# A helical minibinder against a bacterial FHA domain

## The starting interface

The starting design was an 82-residue, three-helix minibinder modelled against a bacterial FHA domain-containing protein. All structures and binding effects described here were computed predictions, not measurements.

Target: MSGQLPTDEPVTQGETTQTHEVAKFLRNYHVALVTLEGPGEGENVPVTRLPFIIGRGNQATMIIDNETISRNHAEIRLSADGRLEVLDKGSSNGSFVNGERVTAALIDDGDQIRFGAARFELALEERPQRVPISV

Starting design: EEEEEEEEEREEREFRYFLRRARLRYLFYRFRRRQFEEYYERQGGGGDKEEEFERFLRRNPRKFRRRYRELERELEEEERRQ

Folding the sequences together gives this model.
Amino acid sequence: MSGQLPTDEPVTQGETTQTHEVAKFLRNYHVALVTLEGPGEGENVPVTRLPFIIGRGNQATMIIDNETISRNHAEIRLSADGRLEVLDKGSSNGSFVNGERVTAALIDDGDQIRFGAARFELALEERPQRVPISV
Amino acid sequence: EEEEEEEEEREEREFRYFLRRARLRYLFYRFRRRQFEEYYERQGGGGDKEEEFERFLRRNPRKFRRRYRELERELEEEERRQ
Repeated sequence: MSGQLPTDEPVTQGETTQTHEVAKFLRNYHVALVTLEGPGEGENVPVTRLPFIIGRGNQATMIIDNETISRNHAEIRLSADGRLEVLDKGSSNGSFVNGERVTAALIDDGDQIRFGAARFELALEERPQRVPISV
Repeated sequence: EEEEEEEEEREEREFRYFLRRARLRYLFYRFRRRQFEEYYERQGGGGDKEEEFERFLRRNPRKFRRRYRELERELEEEERRQ
């Protein structure tokens, strides 16, 4: 008789549903940021966890040591619909998708994303499908 | 045990191959950026350079798709030689 959840908390069991959906997504997709301009130009940054935090601060998943990048600049996350989304965290110089300034935007394979002076391309590919061995 | 280890090794190879292919995106970007810089200089500059670059990228997708496919085939050939 005491199964009612508090009204101010998420309906799900905390972050369990989102964590499951993130794990499922990353199991099915290869994700990387291709550094087009800025620190690390020409290198690929694997995206193996979500949310993927971008910033100059030590709390970021990807630390960009550049004065145009805010300490907590942006993050890439999985939206409720299972798509990748970039979220600007109130950065000083903005976050841009294909040249347009955004607060939040869905992103897909081939989109160019810019944080301050650093430019990236999202590489997103579905992993090769496997036939289960022991069906 | 052995099947899981072989699967992990295959997944690692596939991810490395994905990353190698992703590097083509950077090479393509550099190629297109160089072409834009030449175009922009010939036009005498003007306007917001980054906005002009975005417009440049949208104008000639077929020409650059062919170059991308050429590089992709070269990478695939290199992969087979190994």

Helix 1 lay across the target's strands. Its F18 rested against target H30, V31, A32, A123 and E125, and R25 formed salt bridges with target D109, E121 and E125. Y26 and Y29 flanked target L36, while E50 and E54 on helix 2 paired with target R119.

Each trial mutated the parent, the best design up to that point. Residues belong to the binder unless marked as the target's.

## The main faces of helices 1 and 2

Trial 1 combined E14D, F18M and R21P, and predicted affinity fell. D14 left target P128 for H30 and R127, M18 lost target A123 and E125, and P21 gave up the salt bridge to target E125. Proline may also have strained the helix, but no mutation was isolated.

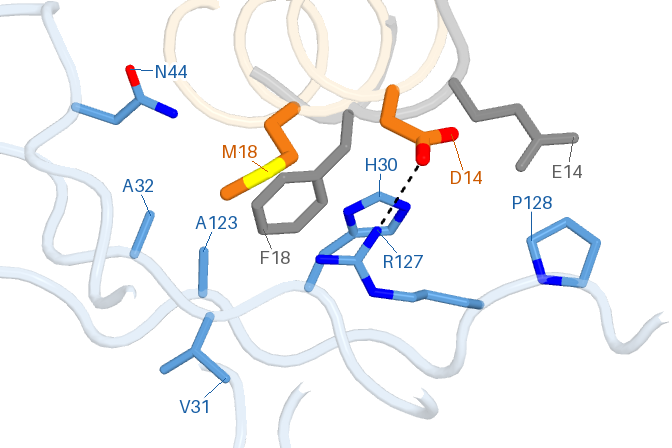
F18M and E14D near target H30, A32, R127 and P128, with old side chains gray, new ones orange and target residues blue. In every panel, a dashed line is a polar contact in that particular model; only those that persist from model to model count as bonds in the text.

In trial 2, E14L, F53M and E54F raised predicted affinity and were carried forward. L14 gave target P128 a nonpolar neighbour, while M53 only grazed target Q112 and R119. F54 traded a salt bridge with target R119 for packing against N98, G99 and Q112, and E50 gained a bridge to target R114. Better nonpolar burial plausibly contributed to the joint gain.

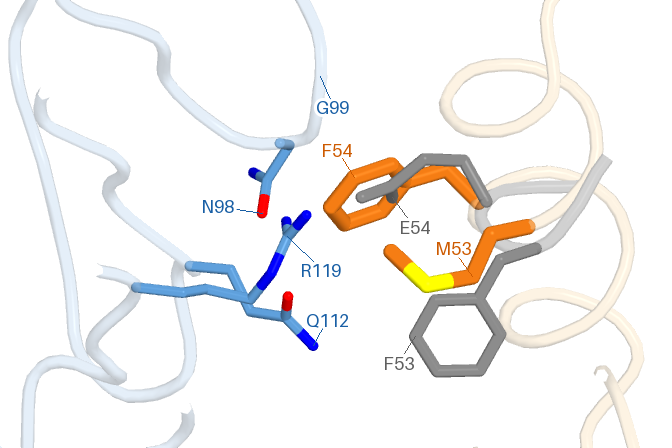
E54F and F53M beside target N98, G99, Q112 and R119.

Trial 3 paired A22Y with Y26A, and predicted affinity fell sharply. The variant could not be placed reliably, leaving its contacts unknown. Y26 had covered target L36, E41 and G42 and hydrogen-bonded to E41. Removing that ring, or adding bulk near target V34 and N44, may have unseated the helix.

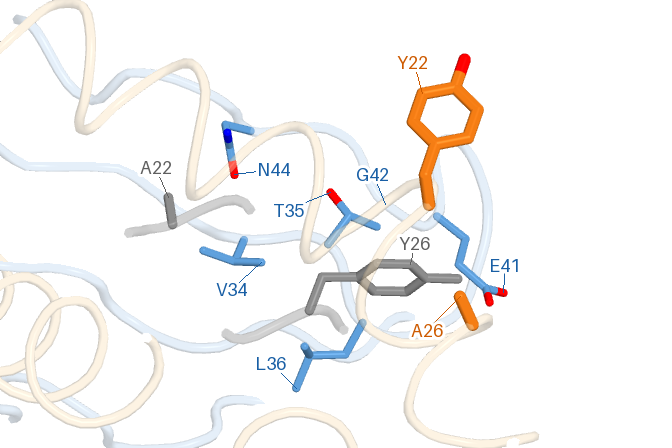
Y26A and A22Y laid onto the parent's pose, near target V34, L36, E41 and N44.

E7D, R25V and E50Q, in trial 4, caused a large fall in predicted affinity. D7 kept its salt bridge to target R130. V25 touched target V34 and E121 but could not replace arginine's pairing with the acidic cluster. Q50 hydrogen-bonded to target R119 but lacked glutamate's salt bridges. Lost charge complementarity at either site was a likely cause.

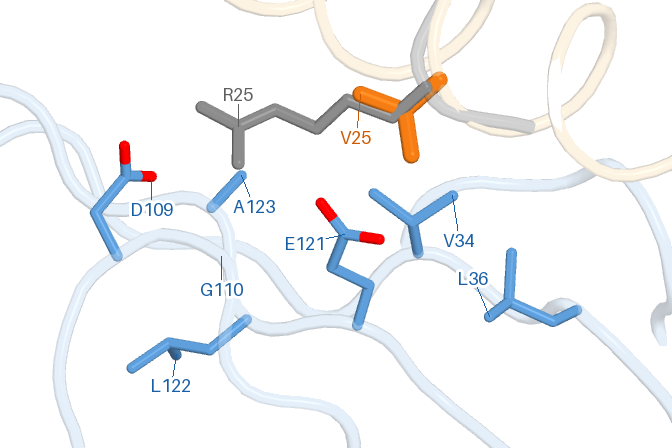
R25V among target V34, D109, E121 and A123.

With R25N, R32N and E50Y in trial 5, predicted affinity fell steeply. No dependable binding arrangement emerged. R32 had made no persistent contact, whereas R25 and E50 had both carried salt bridges. Since these two again changed together, their contributions remained inseparable.

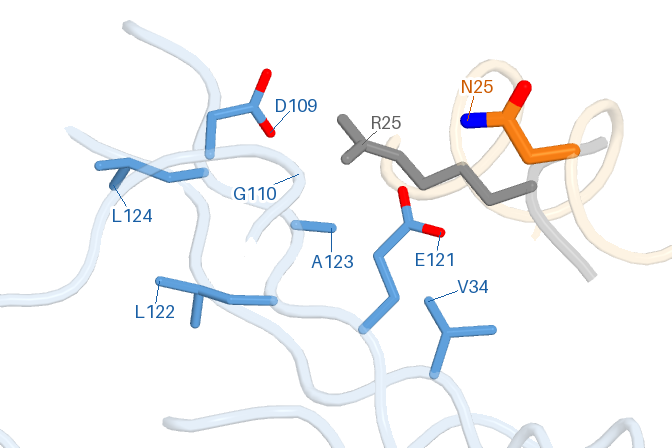
R25N near target D109, E121 and A123.

Trial 6 introduced E11Q and E50R, lowering predicted affinity. Q11 gained contact with target R130. R50, however, put a positive charge beside target R114, where glutamate had bridged R114 and R119, making repulsion a reasonable explanation.

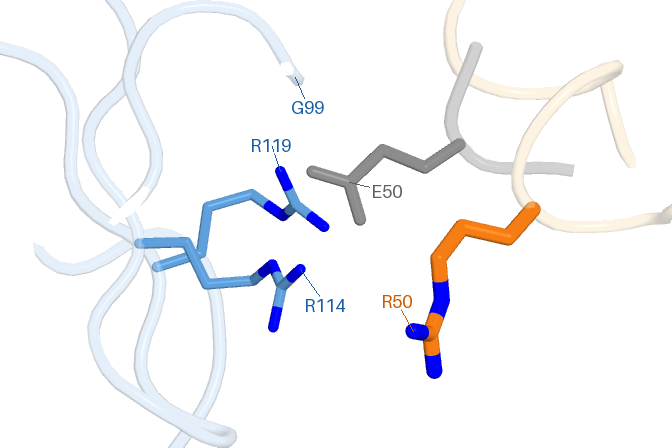
E50R facing target G99, R114 and R119.

## Along the flanks of the helices

In trial 7, F15E raised predicted affinity and entered the parent. F15 had only brushed target H30, and E15 made no lasting contact. R21 settled against target E125 and A22 against target N44, while F18 left target V31, A32 and A123. Glutamate may have suited this largely unengaged position or let the helix shift.

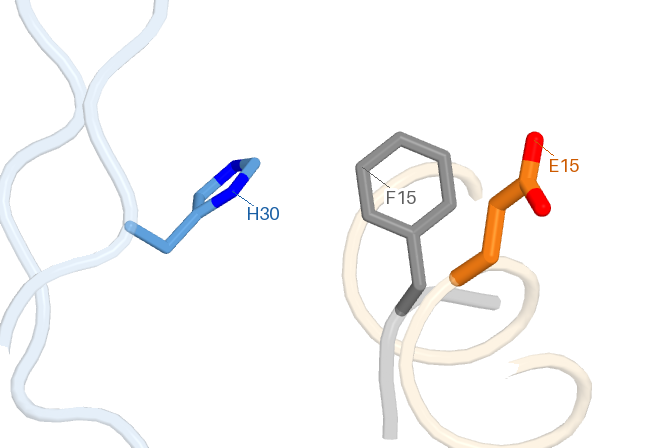
F15E near target H30.

Predicted affinity fell with R23H and R33K in trial 8. H23 gained a hydrogen bond to the backbone of target G42, and K33 kept the salt bridge to target E37. These apparently harmless changes came with losses elsewhere that may have mattered: L19 and A22 left target N44, and R21 no longer lay against target E125.

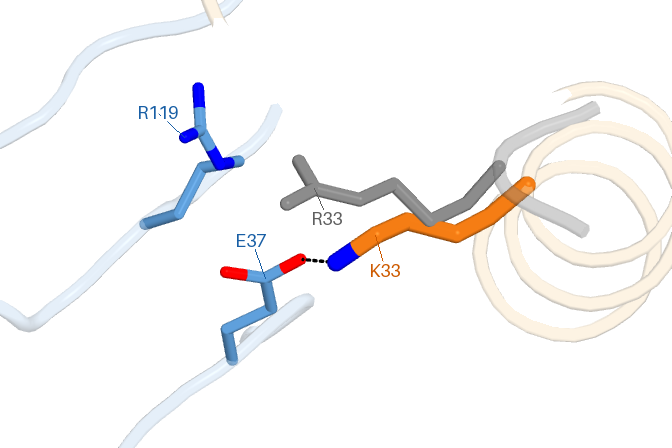
R33K beside target E37 and R119.

Trial 9 made the reversion L14E, and predicted affinity fell. Both side chains touched target P128, but L19 and A22 lost target N44, and Y29 lost target Q112. This single mutation supported leucine at position 14, probably because it matched the nonpolar proline ring better than a carboxylate did.

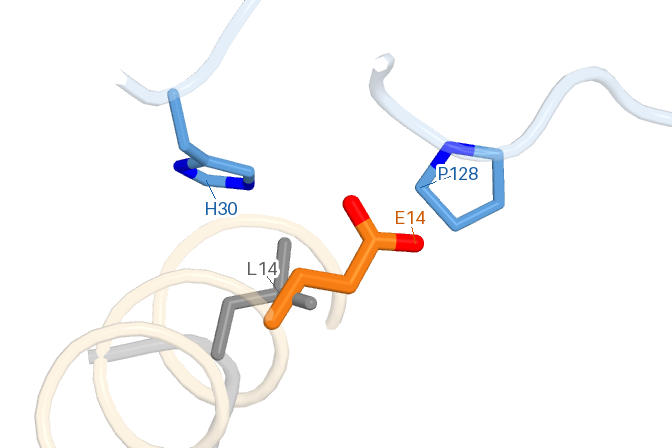
L14E near target H30 and P128.

M53Y and Y68K raised predicted affinity in trial 10, and both were retained. Where methionine had made glancing contact, Y53 lay against target Q112 and hydrogen-bonded to it. The gain came despite R33 losing its salt bridge to target E37. Position 68, on helix 3, stayed off the interface, so Y53 offered the more direct explanation, although it was not isolated.

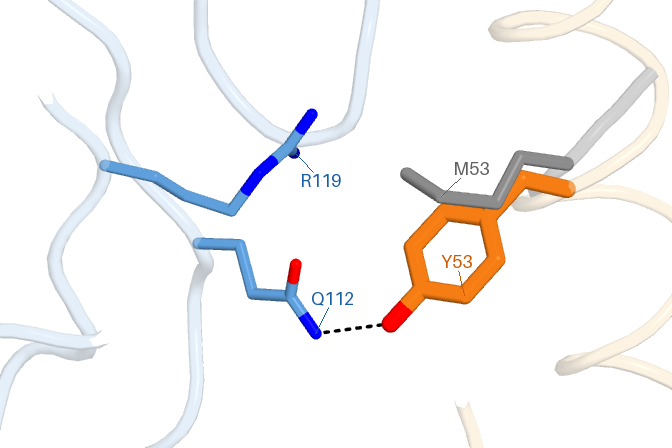
M53Y beside target Q112 and R119.

## The aromatic face and its rim

Trial 11 combined R10H, Y26F and Y29W, leaving predicted affinity about level, so the parent stayed. H10 exchanged a hydrogen bond to the backbone of target P128 for contact with R130. F26 and W29 lost the hydrogen bonds to target E41 and E37, respectively, yet both still covered target L36. Ring packing seemed more important here than the hydroxyl groups.

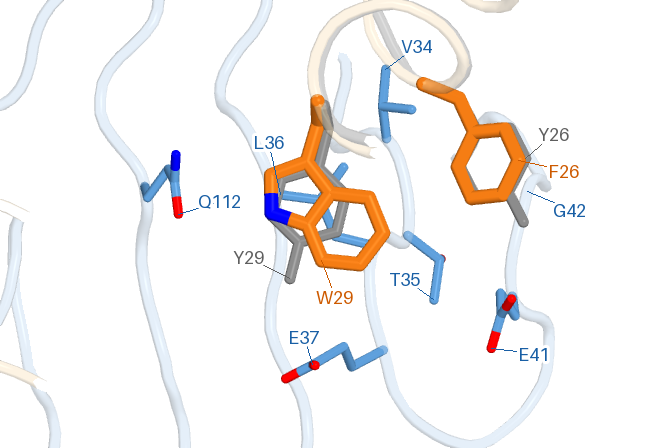
Y26F and Y29W around target L36, E37, E41 and G42.

R32E alone lowered predicted affinity in trial 12. Arginine had lightly touched target Q112 and E121, and glutamate reached only Q112. Such sparse contacts explained little, though a negative charge near target E121 may have been unfavorable.

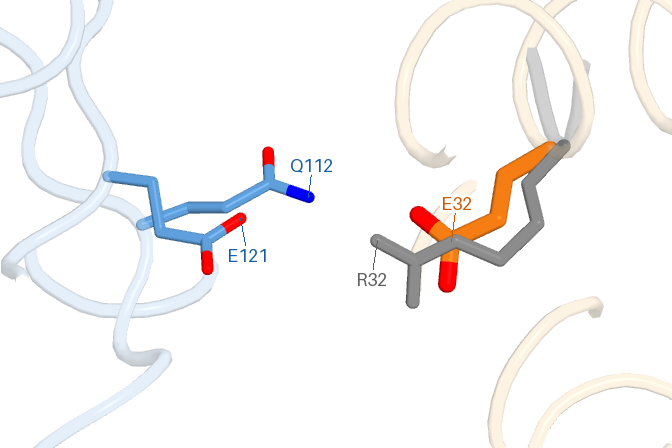
R32E near target Q112 and E121.

## Helix 1 and the target's C-terminal segment

In trial 13, Y17D left predicted affinity essentially unchanged and was not kept. The tyrosine's packing against target V131 and P132 disappeared. Meanwhile E7 bridged to target R130 and F18 regained target A32 and A123, possibly compensating.

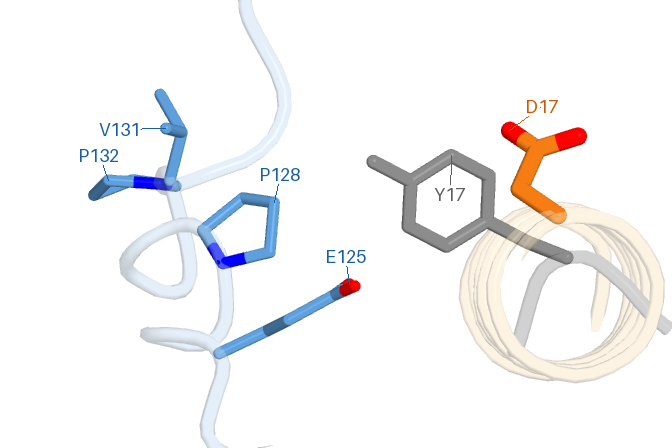
Y17D near target P128, V131 and P132.

When trial 14 joined Y17D to L27V, predicted affinity fell. D17 again lost target V131 and P132, and neither residue at position 27 contacted the target. Since Y17D alone had been neutral, valine's poorer helix propensity or altered packing within the binder may have contributed.

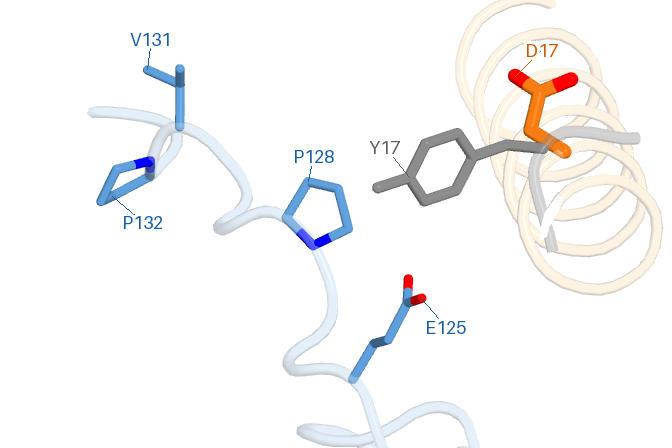
Y17D beside target E125, V131 and P132.

Trial 15, with Y17N and E76D, reduced predicted affinity. N17 did not reach target V131 or P132, and D76 on helix 3 lost a faint contact with target S134. Both new residues favor helices less than those they replaced, but the contacts alone did not establish a cause.

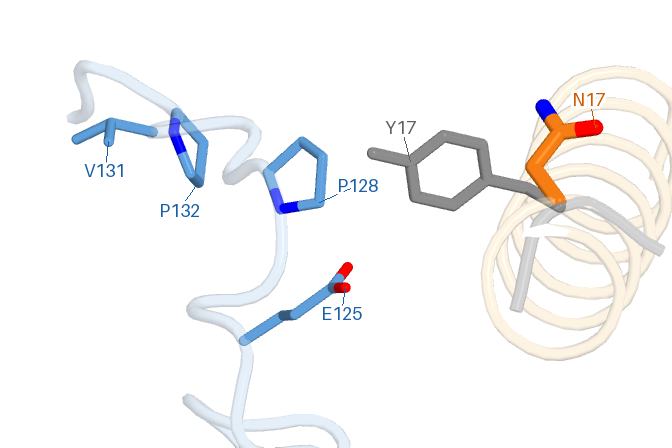
Y17N near target P128, V131 and P132.

## Central and peripheral positions

A22Y, Y53N and F54V lowered predicted affinity in trial 16. Y22 found room against target H30, A32, V34, N44 and A123, hydrogen-bonding to H30. N53 and V54 both lost target Q112, which may have outweighed those additions. The fit of Y22 also suggested that Y26A had been the greater problem in trial 3, although the parents differed.

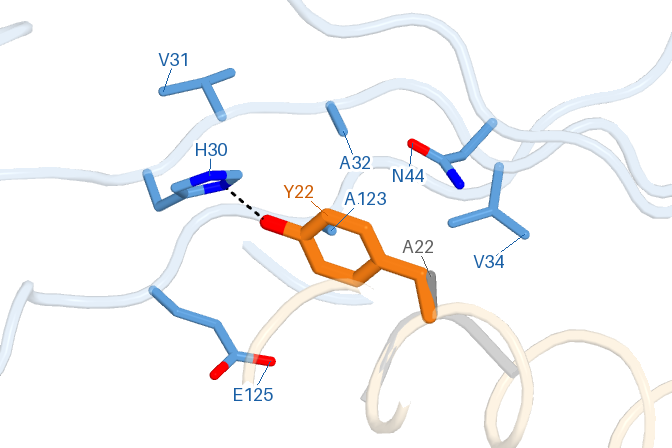
A22Y among target H30, A32, V34, N44 and A123.

Predicted affinity held steady with E11A in trial 17, and the parent was retained. Neither side chain engaged the target consistently, fitting a tolerant position. A new hydrogen bond from R20 to target S134 brought no evident benefit.

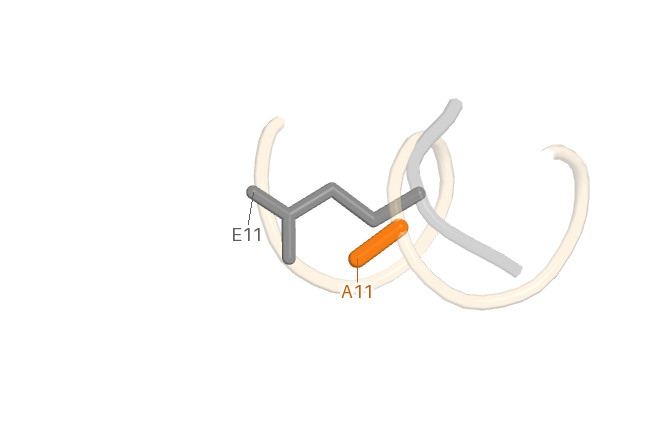
E11A, with no target residue close enough to be drawn.

Trial 18 combined Y17D and R32E, and predicted affinity fell markedly. D17 lost target V131 and P132, E32 lost its light contact with target E121, and Y53 no longer lay against target Q112. The drop exceeded that for R32E alone. Two added negative charges facing an acidic surface may have compounded each other.

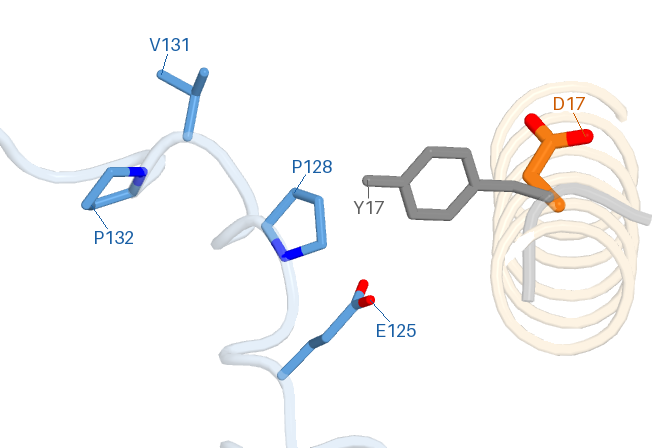
Y17D near target E125, P128, V131 and P132.

In trial 19, F18Y and R20Y lowered predicted affinity. Y18 kept target H30 and E125 but lost P128, and R21 lost its packing against target E125. Position 20 had no persistent contact before or after. The added hydroxyl at position 18 may have disturbed the fit, though it was not tested alone.

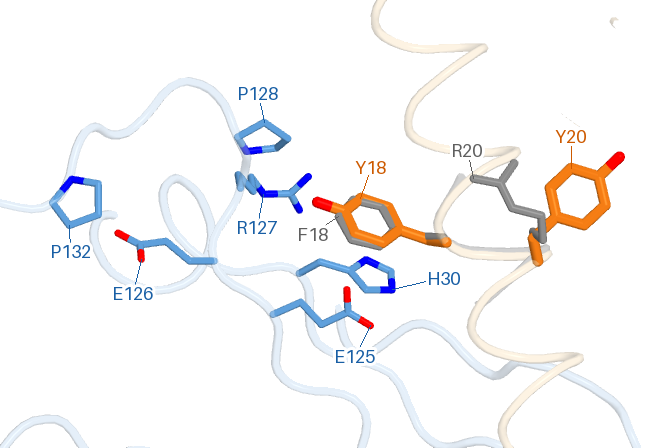
F18Y and R20Y near target H30, E125, P128 and P132.

## What the target favors

The best design came from trial 10 and differed from the start by E14L, F15E, F53Y, E54F and Y68K. Its predicted affinity was far higher, and its interface was modelled with confidence.

Final design: EEEEEEEEEREERLERYFLRRARLRYLFYRFRRRQFEEYYERQGGGGDKEEEYFRFLRRNPRKFRRRKRELERELEEEERRQ

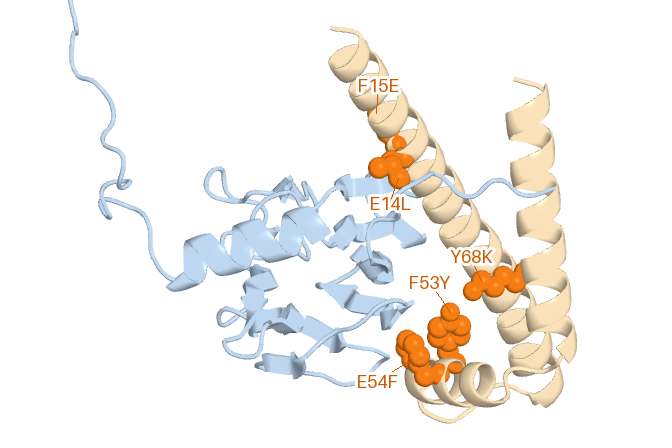
The final complex, with the target pale blue, the binder pale orange and side chains differing from the start as orange spheres.

The predictions favored two charge matches: R25 against target D109, E121 and E125, and E50 against target R114 and R119. Around these, they favored leucine at 14 and phenylalanine at 18 beside target P128, aromatic rings at 26 and 29 over target L36, and Y53 and F54 at target Q112. Only leucine among these was supported by a single mutation. Away from the main contacts, glutamate was preferred to phenylalanine at 15, while positions 11 and 17 each tolerated a lone substitution.

The predictions argued against glutamate at 14 or 32, the latter especially alongside aspartate at 17. Combinations that removed the charges at 25 and 50, stripped the rings from 26 or from 53 and 54, or put proline into helix 1 were also disfavored.